# Swapping residues in a minibinder for NT5C

The target is 5' nucleotidase, deoxy (pyrimidine), type C protein (NT5C), from Mycobacteriales.

Target sequence: MSPTPIWLLDFDGVLNALSKAGGTSYWSDWRSARIDHPHGETNRKGNVIRLPLLWSDTVIAAVDDAVTAGVDVRWLSTWRGDTERLLDVIPGLPELPWLDESILETTAADGLDPSERMYSGPWKVEVAKAYVPDDAPLLWTEDAFEVDVLSESWRRARTGPTTFLRPHPMQGLIRKHVATIEEWVADYAG

Starting minibinder: MTAEELFLEFRKRFKERHPGLAKFLSPSIGPDGSAWVKLPGIYEEITEDNIESVIEIIEEKYF

Here is the predicted structure of the unmutated complex.
């Protein structure tokens, strides 16, 4: 039985480009919006804080296509479960399951607040190791250099094919990344 | 300070002022060992000398 291909998907710096100036030159279909703070935090004027989003509809379509092709696409993002709120704002984004530290037996048992951990690299790597079967085709789109470095030995030791795409966070995924994603989906899904 | 210590100090100060936004902070370490902070619309290098300035940049963008 062929293992289900898995795409671990970050949001900020991958789908959500972090710079207006850097992002607008790479896609002709850039979209922008503001999303209300998922928990309703307010600014000094008493208005709900709105977080700026910048994305390409082409990139969103690539995510939806992967889901349609049978890829297990899931968030591995500091947004954790708050990624469910993105459906309110980003047209065409499919509903995706999300991962957080709760799948790590020891971390869940110690009661530590995830926001108190040092930086995102360690928890994301441990969650990826816990979730992804060693022989499943893996695509991981993550902008953080430290996630790349800290996961490298594990990625090379896996028996399944592994592709790690690290966009520049100001740009997010660009056309060459989408081409690679499409090839990966064609190779391993369906 | 290491990039790790620097991010902890940044997060400590930022959380005191903006606890709701602090949970979305995503640290990053560049290939050269530089420390960076990420939020929607934010990608800024932090150093021992600029923590307050970067917090003010975030505040200006969001408030």
């Amino acid at each position: 039985m062929s293992p289900t291909p898995i795409w671990l998907l970050d949001f900020d710096g991958v789908l959500n480009a972090l710079s207006k100036a850097g992002g607008t030159s790479y896609w002709s279909d850039w979209r922008s919006a503001r999303i209300d703070h998922p928990h309703g935090e307010t600014n000094r004027k008493g208005n709900v804080i709105r977080l700026p989003l910048l994305w390409s509809d082409t990139v969103i379509a690539a995510v939806d296509d992967a889901v349609t092709a049978g890829v297990d696409v899931r968030w591995l993002s500091t947004w954790r479960g708050d990624t469910e709120r993105l459906l309110d704002v980003i047209p065409g984004l499919p509903e995706l399951p999300w991962l957080d530290e709760s799948i790590l037996e020891t971390t869940a048992a110690d009661g530590l607040d995830p926001s108190e951990r040092m930086y995102s690299g360690p928890w994301k790597v441990e969650v990826a190791k816990a979730y992804v079967p060693d022989d499943a085709p893996l695509l991981w789109t993550e902008d953080a250099f430290e996630v790349d470095v800290l996961s490298e030995s594990w990625r090379r030791a896996r028996t399944g094919p592994t592709t790690f795409l690290r966009p520049h966070p100001m740009q997010g995924l660009i056309r060459k990344h989408v081409a690679t994603i499409e090839e990966w989906v064609a190779d391993y899904a369906g | 300070m290491t990039a790790e210590e620097l991010f902890l100090e940044f997060r400590k100060r930022f959380k005191e002022r903006h606890p709701g936004l602090a949970k979305f902070l995503s640290p990053s370490i560049g290939p050269d060992g530089s420390a960076w902070v990420k939020l929607p619309g934010i990608y800024e290098e932090i150093t021992e000398d600029n923590i307050e300035s970067v917090i003010e940049i975030i505040e200006e963008k969001y408030f």

Every complex described here is a computed model, and every binding outcome is a prediction rather than a measurement.

1. Q: Is predicted binding diminished when the binder carries E4V+P40R+K61D? A: Yes, greatly. In the starting design, the binder's loop residue P40 nestles against target D12, L51 and P52. Its E4, in the first helix, rests on target M118 and Y119, while K61, in the third helix, only grazes the surface. The candidate cannot be placed reliably on the target, so its contacts are unknown. A long, charged arginine may fit poorly in proline's spot, but the swaps are not tested separately. The starting design remains the current lead.

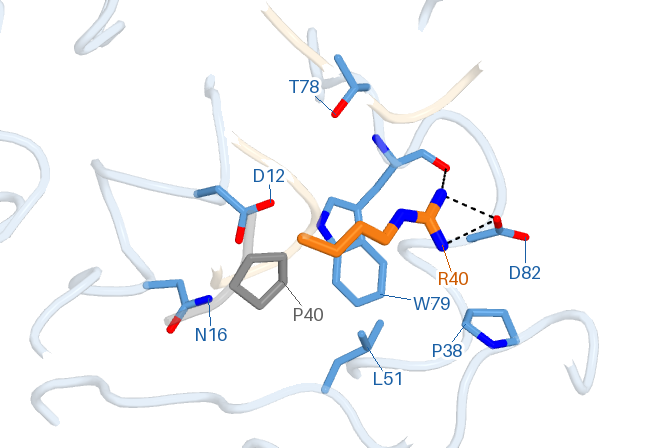
P40R, with the old side chain in gray, the new one in orange, and target residues including D12, L51 and W79 in blue. Dashes in these pictures mark polar contacts in a single prediction; some don't hold up in repeat predictions, and the text doesn't count them.

2. Q: Is I29S+L39F+Y62Q likely to hurt the interaction? A: Yes, it is predicted to hurt badly. On the binder's first strand, S29 keeps the backbone hydrogen bond to target E146 but loses isoleucine's packing against Y119. In the third helix, Q62 still meets target P52 but gives up L51. The binder's F39, on the second strand, now touches that leucine. Replacing hydrophobic contacts with polar side chains plausibly costs more than the new packing returns, and the candidate is dropped.

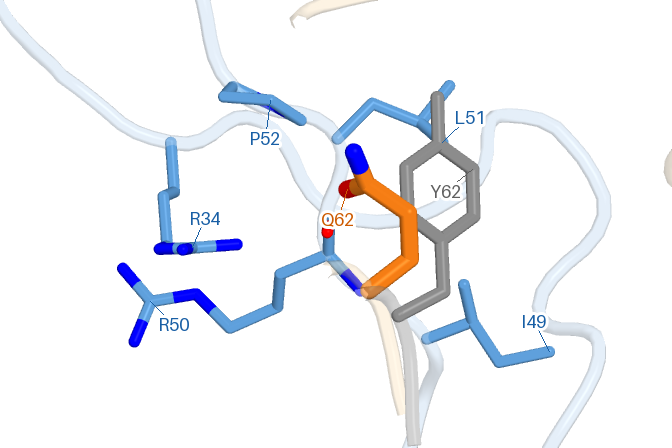
Y62Q beside target I49, L51 and P52.

3. Q: In which direction does P40F shift affinity? A: Downward; predicted affinity drops steeply. This swap alone leaves the model without a dependable binding arrangement. Phenylalanine is hydrophobic, so greasiness is evidently not enough near target D12, L51 and P52. Proline's compact ring and its restraint on the loop backbone may both matter. The current lead keeps P40.

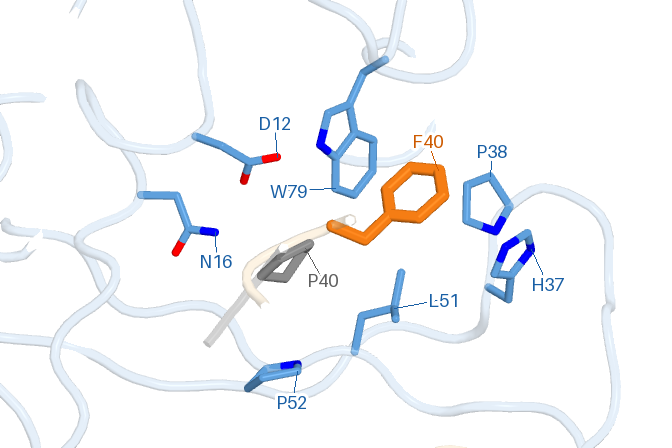
P40F among target D12, L51, P52 and W79.

4. Q: If R11W+P40M were the only difference from the current lead, would binding stay the same? A: No, it is expected to fall sharply. The binder's W11, in the first helix, keeps contact with target E116 and adds Y119. Its M40 holds on to target L51 but trades D12 and P52 for P38 and W79. Meanwhile, the binder's second helix loses its hydrogen bonds to target H37 and H39 and its salt bridge to D82. Methionine may be nudging the binder out of position, though tryptophan could contribute. Neither swap is kept.

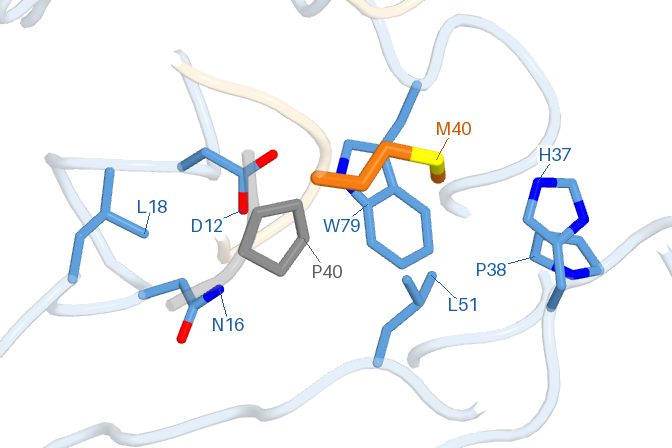
P40M with target D12, P38, L51 and W79.

5. Q: Does E4D+G20K help or hurt? A: Neither; predicted binding is about the same. The shorter D4 no longer makes steady contact with target M118 and Y119. In the binder's second helix, K20 retains the backbone hydrogen bond to target H37, adds a bond to the backbone of H39, and lies against H39 and E41. The gain and loss may cancel, or both may be minor. The current lead is unchanged.

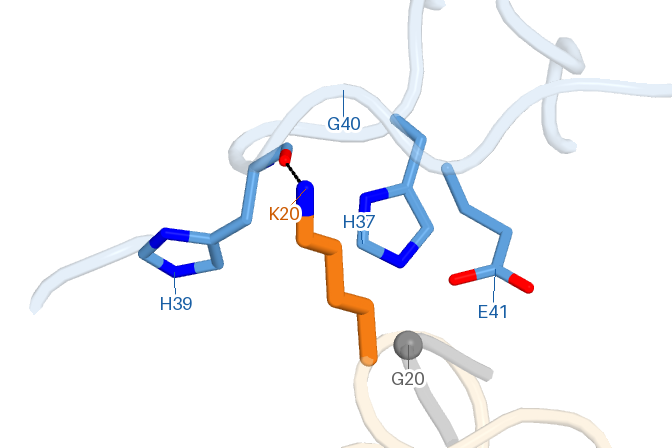
G20K alongside target H37, H39 and E41.

6. Q: Is binding diminished in the P40M+Y62I candidate? A: Yes, modelled binding is far weaker. In the current lead, P40 and Y62 both lean on target L51 and P52. With both replaced, no trustworthy complex emerges. The new side chains are hydrophobic, which suggests that this patch needs a particular shape, although the blame cannot be divided between them. The candidate is set aside.

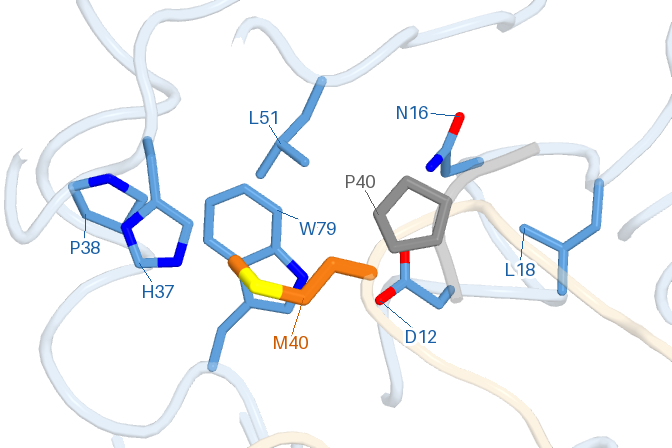
P40M near target D12, L18, L51 and W79.

7. Q: Would you expect K23R+F63Y to hurt the interaction? A: No, it is predicted to help. In the binder's second helix, R23 preserves the salt bridge to target D82 and rests against H39, where lysine made a hydrogen bond. Arginine's broad, flat charged group may suit this pairing of an acid and a ring. At the binder's tail, Y63 stays on target N43 but leaves I49, and elsewhere binder F24 gains contact with target L51. Either swap could be responsible, and both enter the current lead.

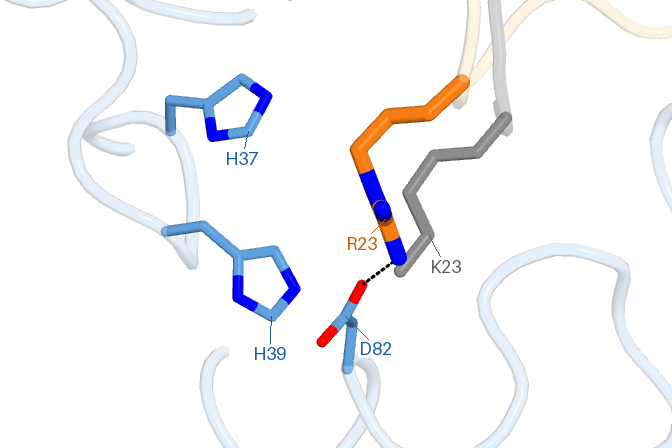
K23R next to target H37, H39 and D82.

8. Q: Which way does E4F move affinity? A: Downward; computed affinity falls. In the current lead, E4 only brushes target M118 and Y119, whereas F4 settles against Y119 and S120. Further along the same helix, however, binder F7 and L8 lose target M118, and binder R11 loses its hydrogen bond to the backbone of target S115. The bulky ring seems to gain its contacts at its neighbours' expense, and E4 stays.

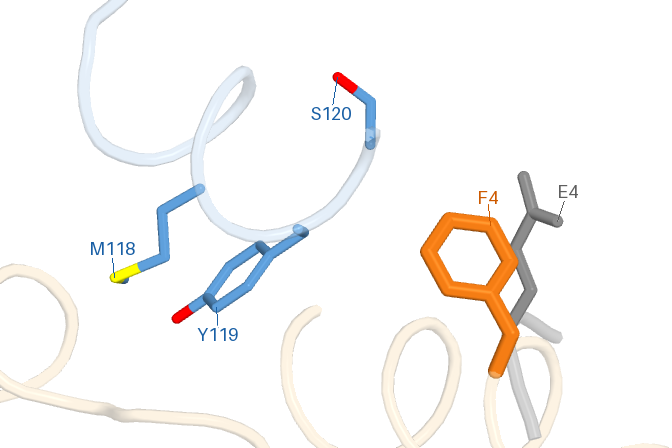
E4F with target M118, Y119 and S120.

9. Q: With F24D+Y43S as the only change, would binding hold steady? A: No, a large decrease is predicted. The binder's F24, in the second helix, sits among target H37, P38, L51 and W79. Aspartate hydrogen-bonds to that histidine but abandons the rest. On the third strand, binder Y43 covers target L18, H168, P169 and M170, a patch that serine scarcely reaches. Both swaps remove an aromatic ring from a largely nonpolar surface, which probably explains the loss. Neither goes forward.

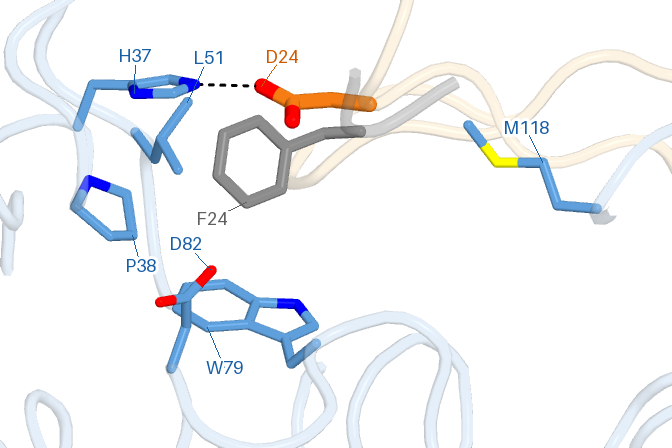
F24D among target H37, P38, L51 and W79.

10. Q: Does K38R+I42G help or hurt? A: It hurts predicted binding severely. On the binder's second strand, R38 maintains the salt bridge to target D143 and the contact with L18. Binder position 42, on the third strand, only skims target L18 before and after. These local contacts do not explain the drop. Elsewhere, binder P40 and Y62 both lose target P52, so glycine may loosen the strand or arginine may shift the fit. The current lead stands.

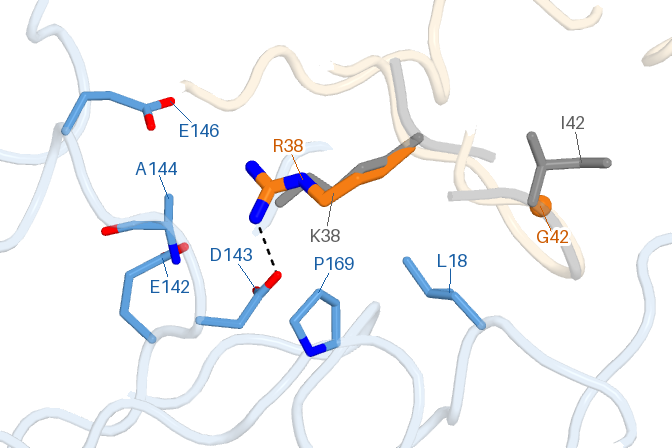
K38R+I42G near target L18, D143 and P169.

11. Q: Is binding diminished with R23S+Y63F? A: Yes, it is predicted to weaken. The binder's S23 loses the salt bridge to target D82 and the packing against H39, leaving only a faint touch on T78. Binder residue 63 meets target N43 with either ring. The lost charge pair is therefore the likelier cause, though it is not isolated here. R23 and Y63 remain in the current lead.

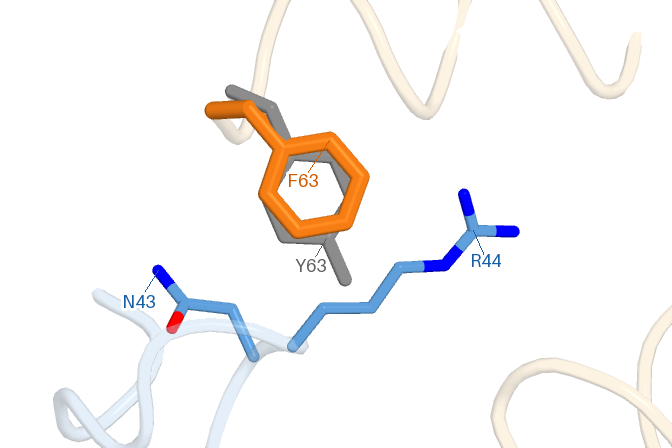
Y63F beside target N43 and R44.

12. Q: Is P27K likely to harm the interaction? A: No, the prediction is that it helps. On the binder's first strand, P27 makes only glancing contact with target M118, S120 and E146. Lysine forms a hydrogen bond to the backbone of target G121. The binder's first helix also changes partners, losing target M118 and S115 while gaining S120 and G121. A longer, flexible hydrogen-bond donor may suit this target loop better than proline does. K27 joins the current lead.

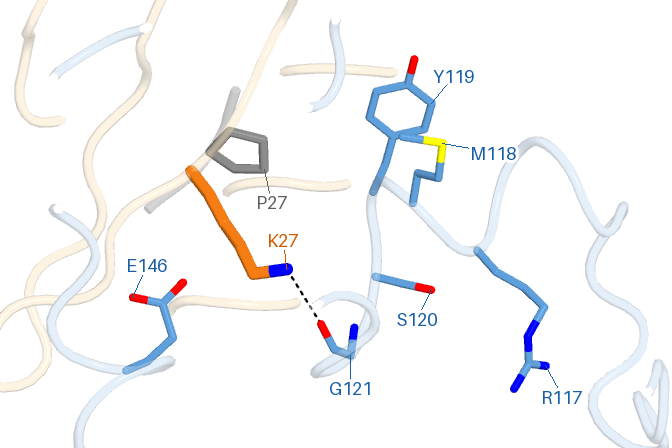
P27K with target M118, S120, G121 and E146.

13. Q: In which direction does F24Y+Y43W+K61M shift affinity? A: Upward; predicted affinity rises. The binder's Y24 keeps phenylalanine's contacts and adds packing against target L51 and a hydrogen bond to D82, presumably through its hydroxyl. Its W43 spreads a larger ring over the same target patch of L18, H168, P169 and M170. Binder M61, like the lysine before it, hardly meets target P52. The aromatic swaps are plausible contributors, but neither is tested alone. All three are carried forward.

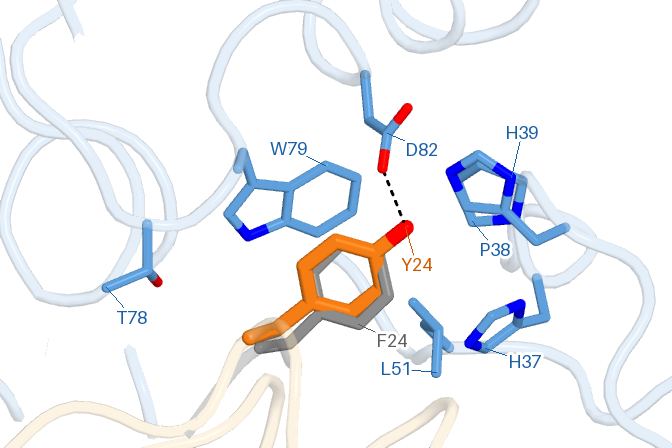
F24Y surrounded by target H37, P38, L51, W79 and D82.

14. Q: If R23Q+I42Y+W43L were the only difference, would binding remain the same? A: No, it is computed to fall a long way. The binder's neutral Q23 makes a hydrogen bond to target D82 in place of a salt bridge. Its smaller L43 loses target H168, and its Y42 remains at the fringe of target L18. A new salt bridge between binder K27 and target E146 apparently cannot make up for the lost charge pair and aromatic coverage. The current lead is retained.

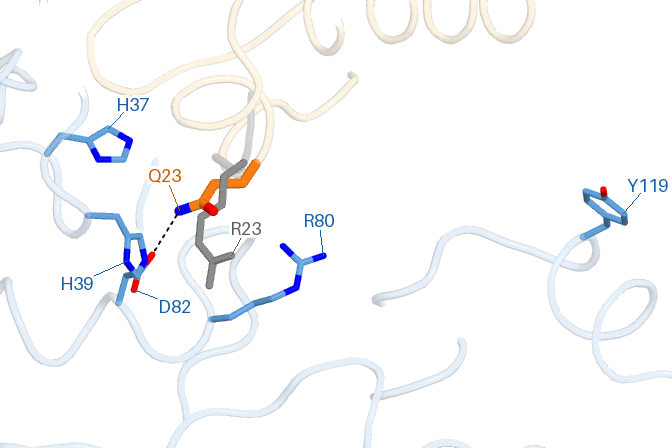
R23Q near target R80, D82 and Y119.

15. Q: Does P19N+P40N help or hurt? A: It hurts, with a large predicted loss. The binder's P19, in the second helix, has little contact with target E41, while its P40 fits against target D12, L51 and P52. The candidate's placement is too uncertain to reveal new contacts. Earlier results make P40N the main suspect, though losing either proline could make the backbone floppier. Both prolines stay.

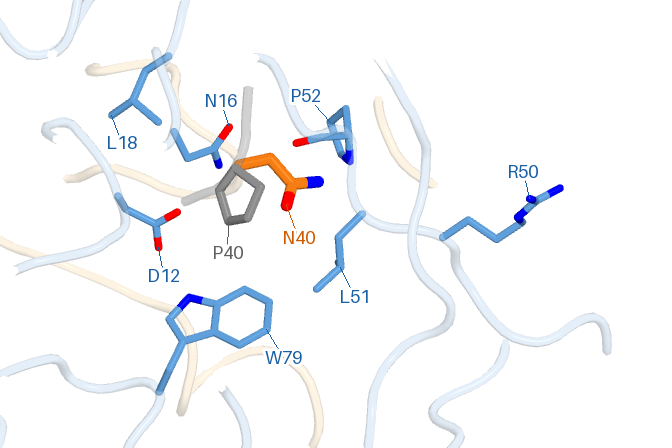
P40N, with the candidate laid onto the earlier design's pose, near target D12, L51 and P52.

The best design is candidate 13, which carries K23R+F24Y+P27K+Y43W+K61M+F63Y. It is predicted to bind far better than the starting design, and its interface is modelled with confidence.

Final sequence: MTAEELFLEFRKRFKERHPGLARYLSKSIGPDGSAWVKLPGIWEEITEDNIESVIEIIEEMYY

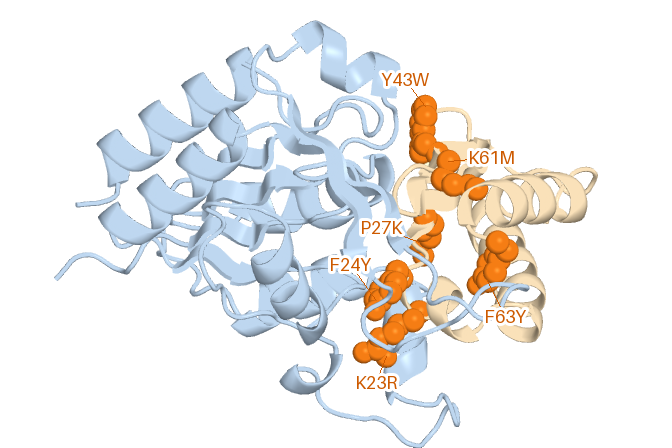
The whole final complex, with the target in pale blue, the binder in pale orange, and side chains that differ from the start as orange spheres.

For this target, the predictions favor proline at binder position 40, against target D12, L51 and P52, supported by aromatic side chains. These are tyrosine at 24 beside target W79 and D82, a large ring such as tryptophan at 43 over target L18 and H168 to M170, and tyrosine at 62 on target L51 and P52.

They also favor positive charges facing the target's acids: binder R23 with target D82, binder K38 with target D143, and binder R11 and K15 with target E116. Lysine is preferred to proline at binder position 27, although its hydrogen bond is absent from the final model.

The predictions argue most consistently against replacing binder P40, since every candidate that does so fares far worse. They also discourage phenylalanine at position 4 and, on the evidence of combined swaps, shrinking the aromatics, removing the charge at 23, or pairing arginine at 38 with glycine at 42.